The site on this 4Fe-4S Mo/W bis-MGD-type domain-containing protein, from the Terrabacteria group, poses a mixed chemical problem: a strand offering backbone hydrogen bonds lies beside a greasy helical face, and arginines and lysines border both. A 66-residue minibinder has to deal with all of it. The structures and binding effects here are computed, not measured, and may be mistaken.

Target: MKERELTCICCPLGCQITAVTENKTVVSVSGNHCPRGAKYAEAEILHPVRIVTTTVPVTGGTQPRVSVKTKKEIPKEKIMDCIRQLKDVHADAPVEIGDVLLENVAGTGADIVATASVKLQV

Starting binder: GGSYENVPIIPLSEDIVAVYDEENEQAIFVPKEHAEEWAKKMARGLTEEEMKKFEEEFGNPPIIIR

Computed backbone of the complex, before any changes:
Amino acid sequence: MKERELTCICCPLGCQITAVTENKTVVSVSGNHCPRGAKYAEAEILHPVRIVTTTVPVTGGTQPRVSVKTKKEIPKEKIMDCIRQLKDVHADAPVEIGDVLLENVAGTGADIVATASVKLQV
Amino acid sequence: GGSYENVPIIPLSEDIVAVYDEENEQAIFVPKEHAEEWAKKMARGLTEEEMKKFEEEFGNPPIIIR
């Protein structure tokens, strides 16, 4: 069992919610002062999302690799497919911040974008 | 190949796998023959020294998932 702490945005009190999970199921929720807080916590837990950050190879650049990330959060269940696709992602210099290196990673609607620049090696 | 507890090994090609540590929210790309060694290390949590050795040996840093 895992515990996760959340701050409820549905209640003016800003309740600190503790949710207990097992096998992707919410077993219990406590700390909420209204029913909407429990429902909010379940939604956040049942649909976890993440940002994936790494580097990828650069051809012809002043550096051999450039940092990249998913432009937005992707579903946690898509992370393995994202990792599989990232193996083959590369860039050709020059690279600018925000350049899209792979569109729609793992079918998530999120692009892989550069978070640094790499100049062309002359 | 088997994995160590919560550190799945993901086939990527004939020669390369990803070792994905969900608990510590990171992953690495390694040759298959090194997968078990690094899965064991990741399961205990990589030290800064181990991360430096990984980059030196394989030419890339760990993937961060957060």
């Amino acid at each position: 069992m895992k515990e996760r702490e959340l701050t409820c945005i549905c209640c003016p009190l800003g309740c600190q919610i503790t949710a207990v999970t097992e096998n992707k199921t919410v077993v219990s929720v406590s700390g909420n002062h209204c029913p909407r807080g429990a429902k909010y916590a379940e939604a956040e837990i049942l649909h976890p999302v993440r940002i994936v950050t790494t580097t990828v190879p650069v051809t012809g650049g002043t550096q051999p690799r450039v940092s990249v990330k998913t432009k937005k959060e992707i579903p946690k269940e898509k992370i393995m497919d994202c990792i599989r696709q990232l193996k083959d992602v590369h860039a050709d210099a020059p690279v600018e911040i925000g350049d899209v290196l792979l569109e729609n990673v793992a079918g998530t609607g999120a692009d892989i974008v550069a978070t640094a620049s790499v100049k062309l090696q002359v | 190949g088997g994995s160590y507890e919560n550190v799945p090994i993901i086939p990527l090609s004939e020669d390369i796998v990803a070792v994905y540590d969900e608990e510590n929210e990171q992953a690495i790309f390694v040759p298959k023959e090194h997968a078990e060694e690094w899965a064991k290390k990741m399961a205990r949590g990589l030290t800064e020294e181990e991360m430096k050795k990984f980059e030196e040996e394989f030419g890339n840093p760990p993937i961060i998932i957060r």

Initially, the binder's fourth strand pairs with target I51 and T53, while its first three strands cover the target helix from I79 to K87. Each variant is compared with the parent sequence, the best design so far.

F29R+R44K appears inconsequential for predicted binding. Binder F29 rests on target I83, L86 and K87; arginine instead hydrogen-bonds to target T54 and the T55 backbone, close to the like charge of R65. Gains and costs may cancel. Binder position 44 makes no lasting contact either way, and the parent sequence stays.

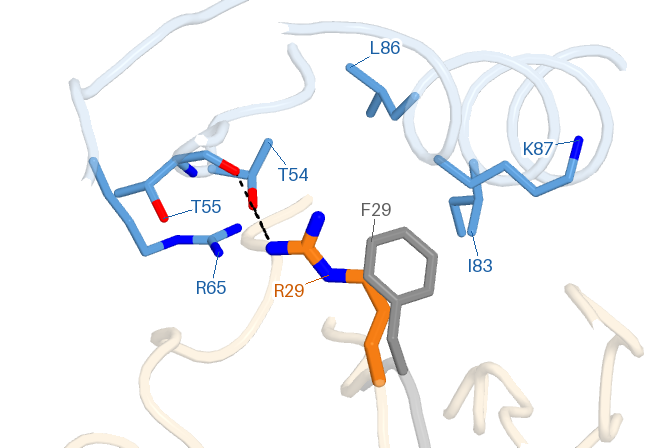
F29R, with the old side chain gray, the new one orange, and target T54, T55, R65, I83, L86 and K87 blue. In every panel, a dashed line is a polar contact in that particular model; the discussion ignores those that don't recur across predictions.

I16K+Y20E+I65F is predicted to be looser than the parent sequence and is dropped. Beforehand, binder I16 touches target K87, Y20 covers target I79, M80 and I83, and I65 meets target R50, V52 and I79. The variant cannot be placed reliably, though a carboxylate facing that hydrophobic patch is a plausible liability.

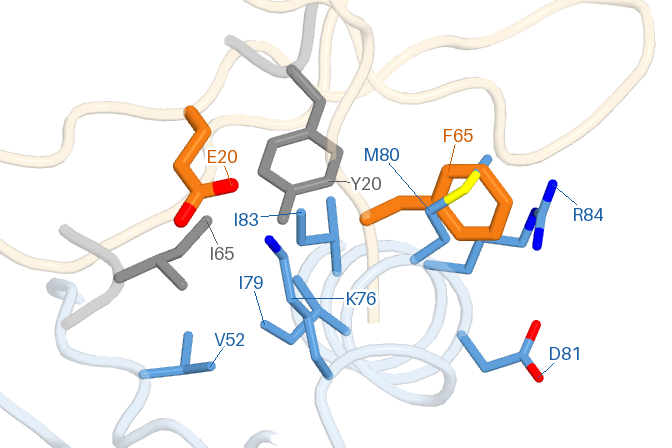
I65F and Y20E, laid onto the earlier pose, near target V52, I79, M80 and I83.

Introduce I10K+R66K and what you get is a decline in predicted binding. Binder I10, on the first strand, lies against target M80 and R84, so lysine there might be repelled by the arginine. Binder R66 bonds to target I51 through its backbone, as lysine also could. With no dependable pose, this is only inference, and neither mutation is kept.

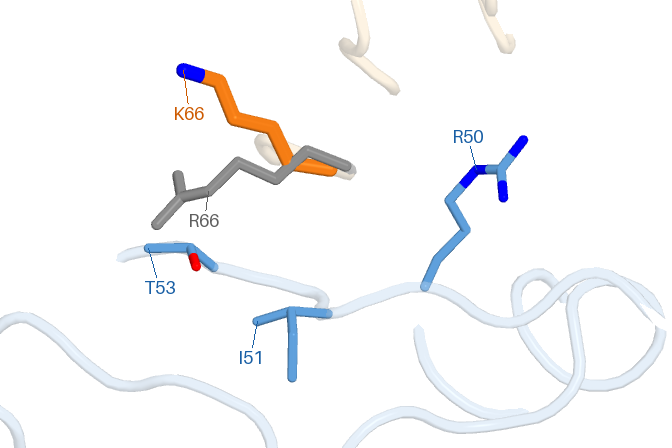
R66K beside target R50, I51 and T53.

With I16M+F29Y, the binder ranks above the parent sequence in predicted binding, and both mutations carry forward. Y29, on the third strand, keeps a ring against target I83 and K87 and adds hydrogen bonds to their backbone, which phenylalanine cannot make. Binder A27 and I63 also reach target I83, while M16 loses the contact with target K87. The hydroxyl is the likelier explanation, but it is not tested alone.

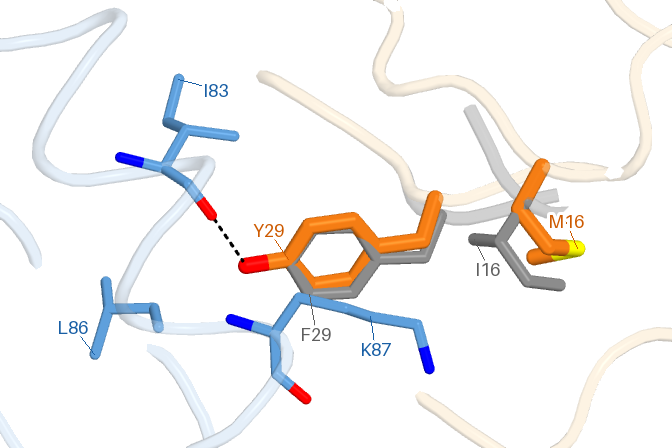
F29Y and I16M with target I83, L86 and K87.

For the P11D+Y20V variant, the interface is predicted to bind worse. Binder Y20, on the second strand, spans target I79, M80 and I83, whereas valine reaches only I83. Binder A27 and I65 also lose their contacts with target I83 and V52, respectively. Position 11 only grazes target R84 in either form, so lost hydrophobic coverage seems the more probable cause.

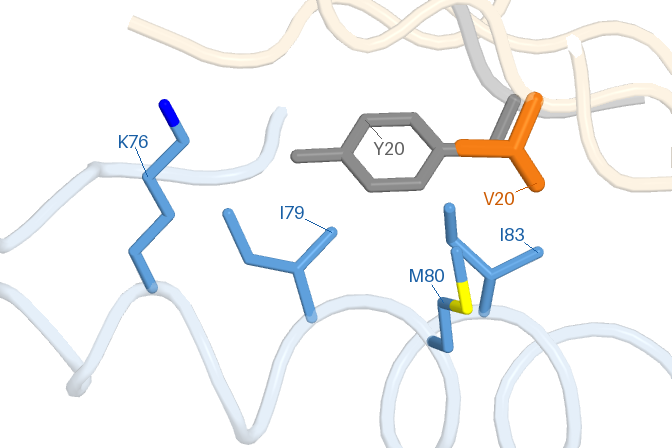
Y20V facing target K76, I79, M80 and I83.

G59Y+P61N appears severely detrimental to predicted binding. Both lie in the binder loop before the fourth strand, where G59 brushes target R65 and P61 sits on target T55. No trustworthy pose emerges. Glycine and proline have unusual backbone preferences, so replacing both may disturb the approach to the paired strand.

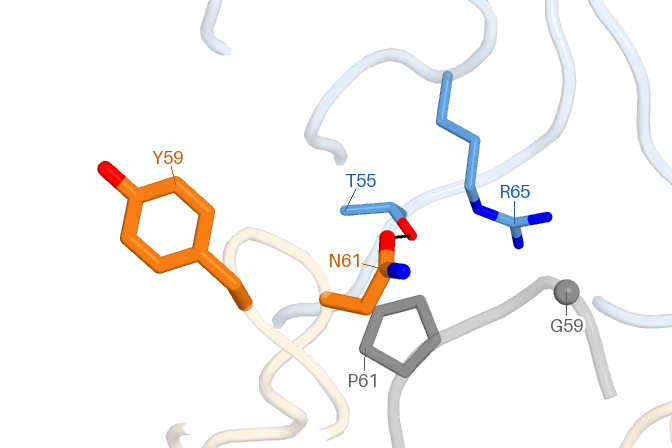
P61N and G59Y near target T55 and R65.

N60Q+R66Q is predicted to be tighter than the parent sequence and replaces it. Binder N60 hardly reaches target R65; glutamine, one methylene longer, lies against it and forms a hydrogen bond. Binder Q66 retains the backbone bond to target I51 while removing a positive charge near target R50. Either could help, despite lost contacts from binder I63 to target I83 and binder I65 to target V52.

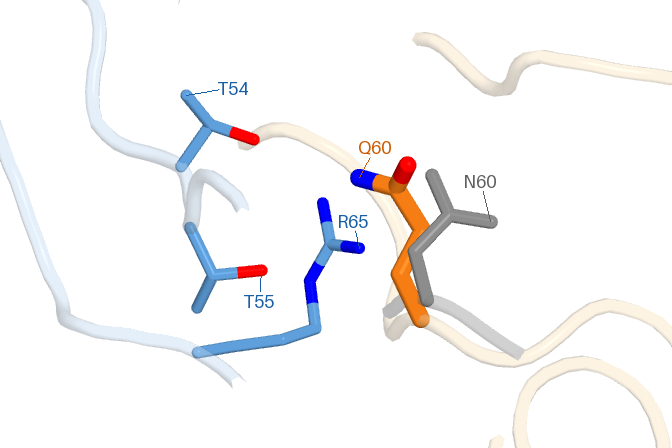
N60Q with target T54, T55 and R65.

Introduce I63T+I65L and predicted binding falls steeply. On the fourth strand, T63 keeps the contact with target T54 and adds a hydrogen bond, while L65 trades target R50 for V52 and retains I79. Elsewhere, binder I10 gains target R84 and binder Y29 loses its bond to the target K87 backbone. These modest shifts do not explain so large a drop.

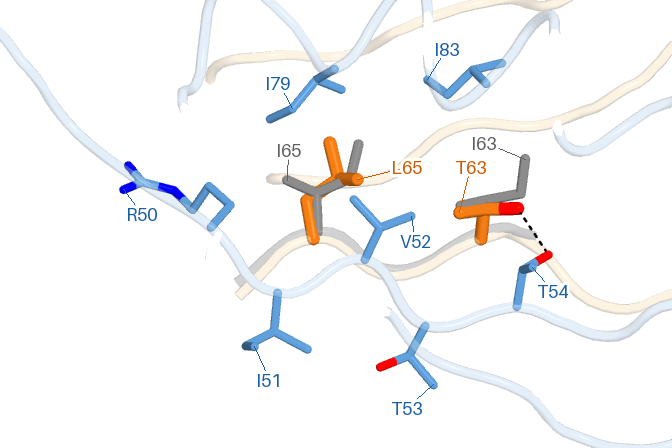
I65L and I63T among target R50, V52, T54 and I79.

With I10T+I63L+I65T, the binder is expected to rank far below the parent sequence. The isoleucines being replaced touch target M80 (from position 10), T54 (from 63), and R50 and I79 (from 65). The new arrangement is too uncertain to read, but two small polar threonines would offer much less nonpolar surface to bury.

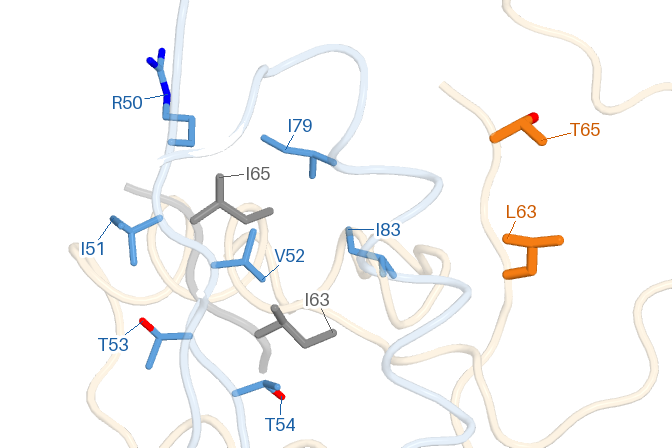
I65T and I63L, superimposed on the earlier pose, with target R50, V52, T54 and I79.

For Y29I+I64M, the modelled interface binds worse. Isoleucine at 29 still touches target I83 but loses target K87 and the hydroxyl's hydrogen bonds. Binder Y20 and A27 also come off target I83, and binder P8 off target M80. M64 preserves the backbone bond to target T53, which points suspicion toward position 29.

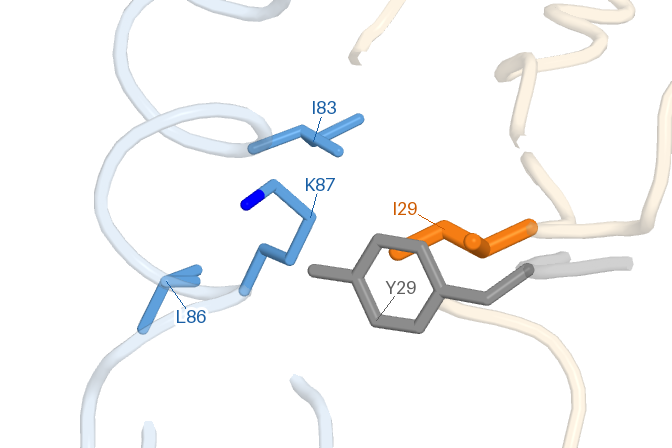
Y29I against target I83, L86 and K87.

P8R+Q26V+E48P appears beneficial to predicted binding and becomes the parent sequence. Binder P8 gives up its contact with target M80, and none of the new residues steadily touches the target, although binder I10 gains target I83 and R84. The effect may be indirect: valine generally suits a strand, as at 26, and proline could stiffen the second helix region at 48. The contacts cannot say which mutation matters.

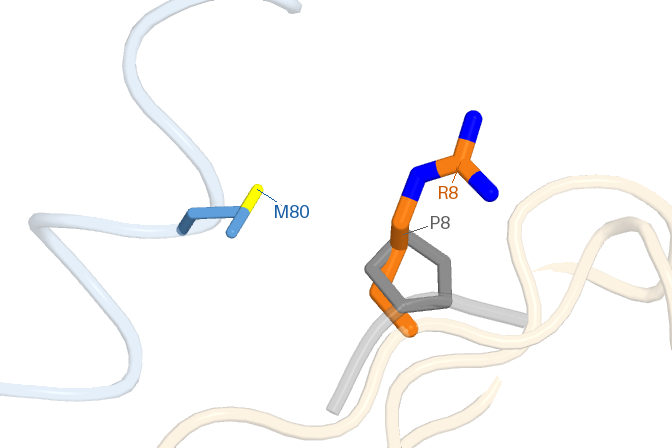
P8R near target M80.

L12I+Y29R+Q60S is predicted to be much looser than the parent sequence. Binder I12 keeps target K87 but loses R84, and S60 no longer engages target R65. Binder R29 again leaves the helix to bond with target T54, near the positive R65. Arginine was tolerated in place of phenylalanine, so the larger cost here may reflect the lost tyrosine hydrogen bonds, the accompanying mutations, or both.

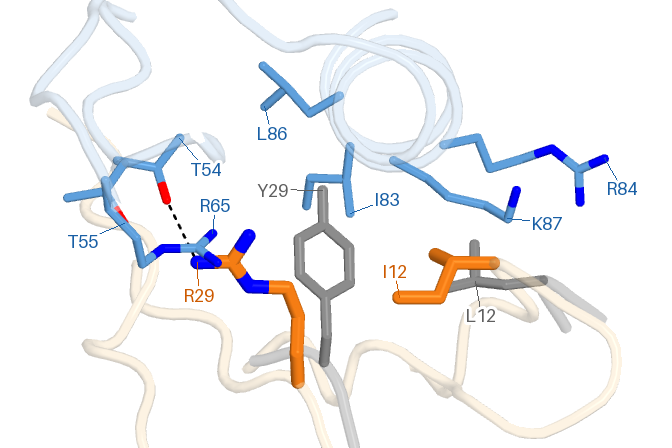
Y29R and L12I with target T54, R65, I83, R84 and K87.

Introduce Q60N+Q66R and what you get is weaker predicted binding. This restores the starting residues: binder N60 falls short of a hydrogen bond to target R65, and binder R66 keeps its backbone bond to target I51. The result supports retaining the glutamine pair without separating their contributions.

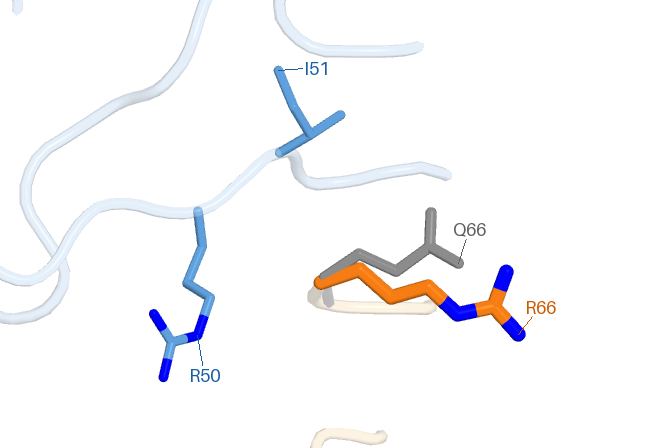
Q66R beside target R50 and I51.

With M16F+E25F+P61A, the binder ranks below the parent sequence in computed binding. Binder E25 forms a salt bridge with target R50, which phenylalanine merely skims, and alanine at 61 retains little of proline's contact with target T55. Position 16 has no persistent contact in either form, so the other two losses are the natural suspects.

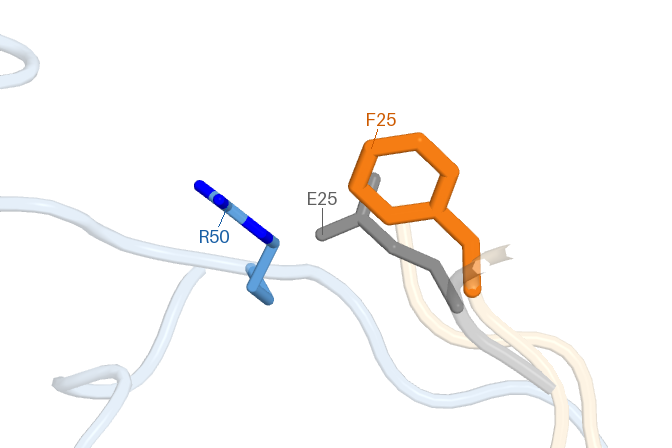
E25F next to target R50.

For L12E+A27V, the interface is expected to bind worse. In its loop, binder E12 gains a salt bridge with target R84 but loses leucine's contact with K87, and V27 stays on target I83. Binder E22 also pairs with target K76, and binder I63 reaches target I83. However, binder I10 loses target I83 and R84, and binder Y20 loses I83. The new ion pairs apparently do not repay the disturbed packing.

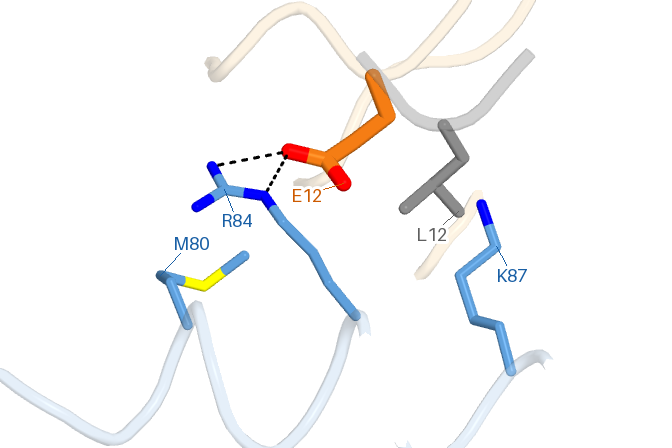
L12E with target M80, R84 and K87.

Y20V+I64L appears detrimental to predicted binding. Valine at 20 touches target M80 and I83 but misses I79, while L64 keeps the backbone bond to target T53. Binder E22 gains target K76, but binder I10 and A27 leave target I83, and E25 packs less against target R50. Both variants carrying Y20V lose ground, suggesting that the ring's reach matters.

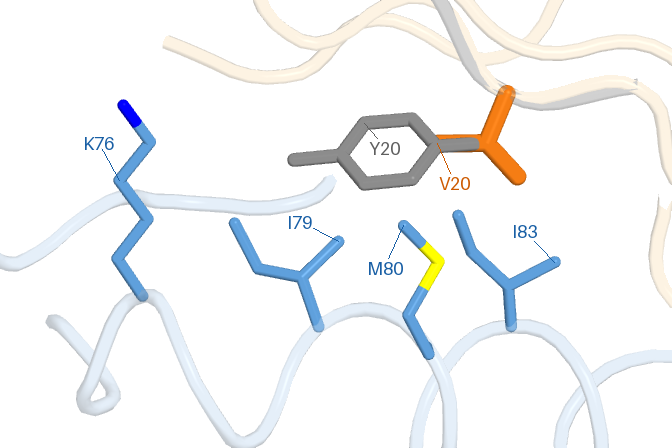
Y20V among target K76, I79, M80 and I83.

The best design carries P8R+I16M+Q26V+F29Y+E48P+N60Q+R66Q. It is predicted to bind far better than the start, with a confidently modelled interface.

Final binder: GGSYENVRIIPLSEDMVAVYDEENEVAIYVPKEHAEEWAKKMARGLTPEEMKKFEEEFGQPPIIIQ

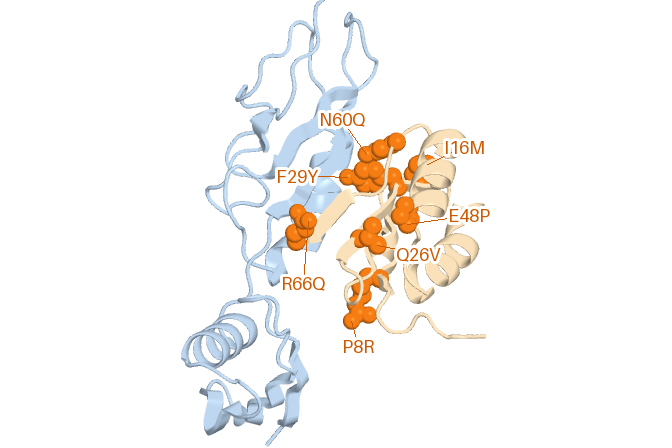
The final complex, with the target pale blue, the binder pale orange, and side chains that differ from the start as orange spheres.

The predictions favor a binder that covers the target helix with nonpolar side chains while pairing with the target strand. On the helix, that means binder I10 and L12, a broad aromatic at 20, a small residue at 27, and a tyrosine at 29 that both packs and bonds to the backbone. Along the strand, binder positions 64 and 66 supply backbone hydrogen bonds, with isoleucines at 63 and 65 and the G59 and P61 loop leading in. At the basic rim, they favor binder E25 opposite target R50, Q60 opposite target R65, and a neutral glutamine at 66.

They disfavor variants that shrink or charge the hydrophobic contacts on the helix, even when salt bridges are gained, with the early arginine at 29 a neutral exception. Some of the largest losses accompany replacing the loop's glycine and proline together, or both isoleucines at 63 and 65. Because every variant combines mutations, each single-position preference remains an inference.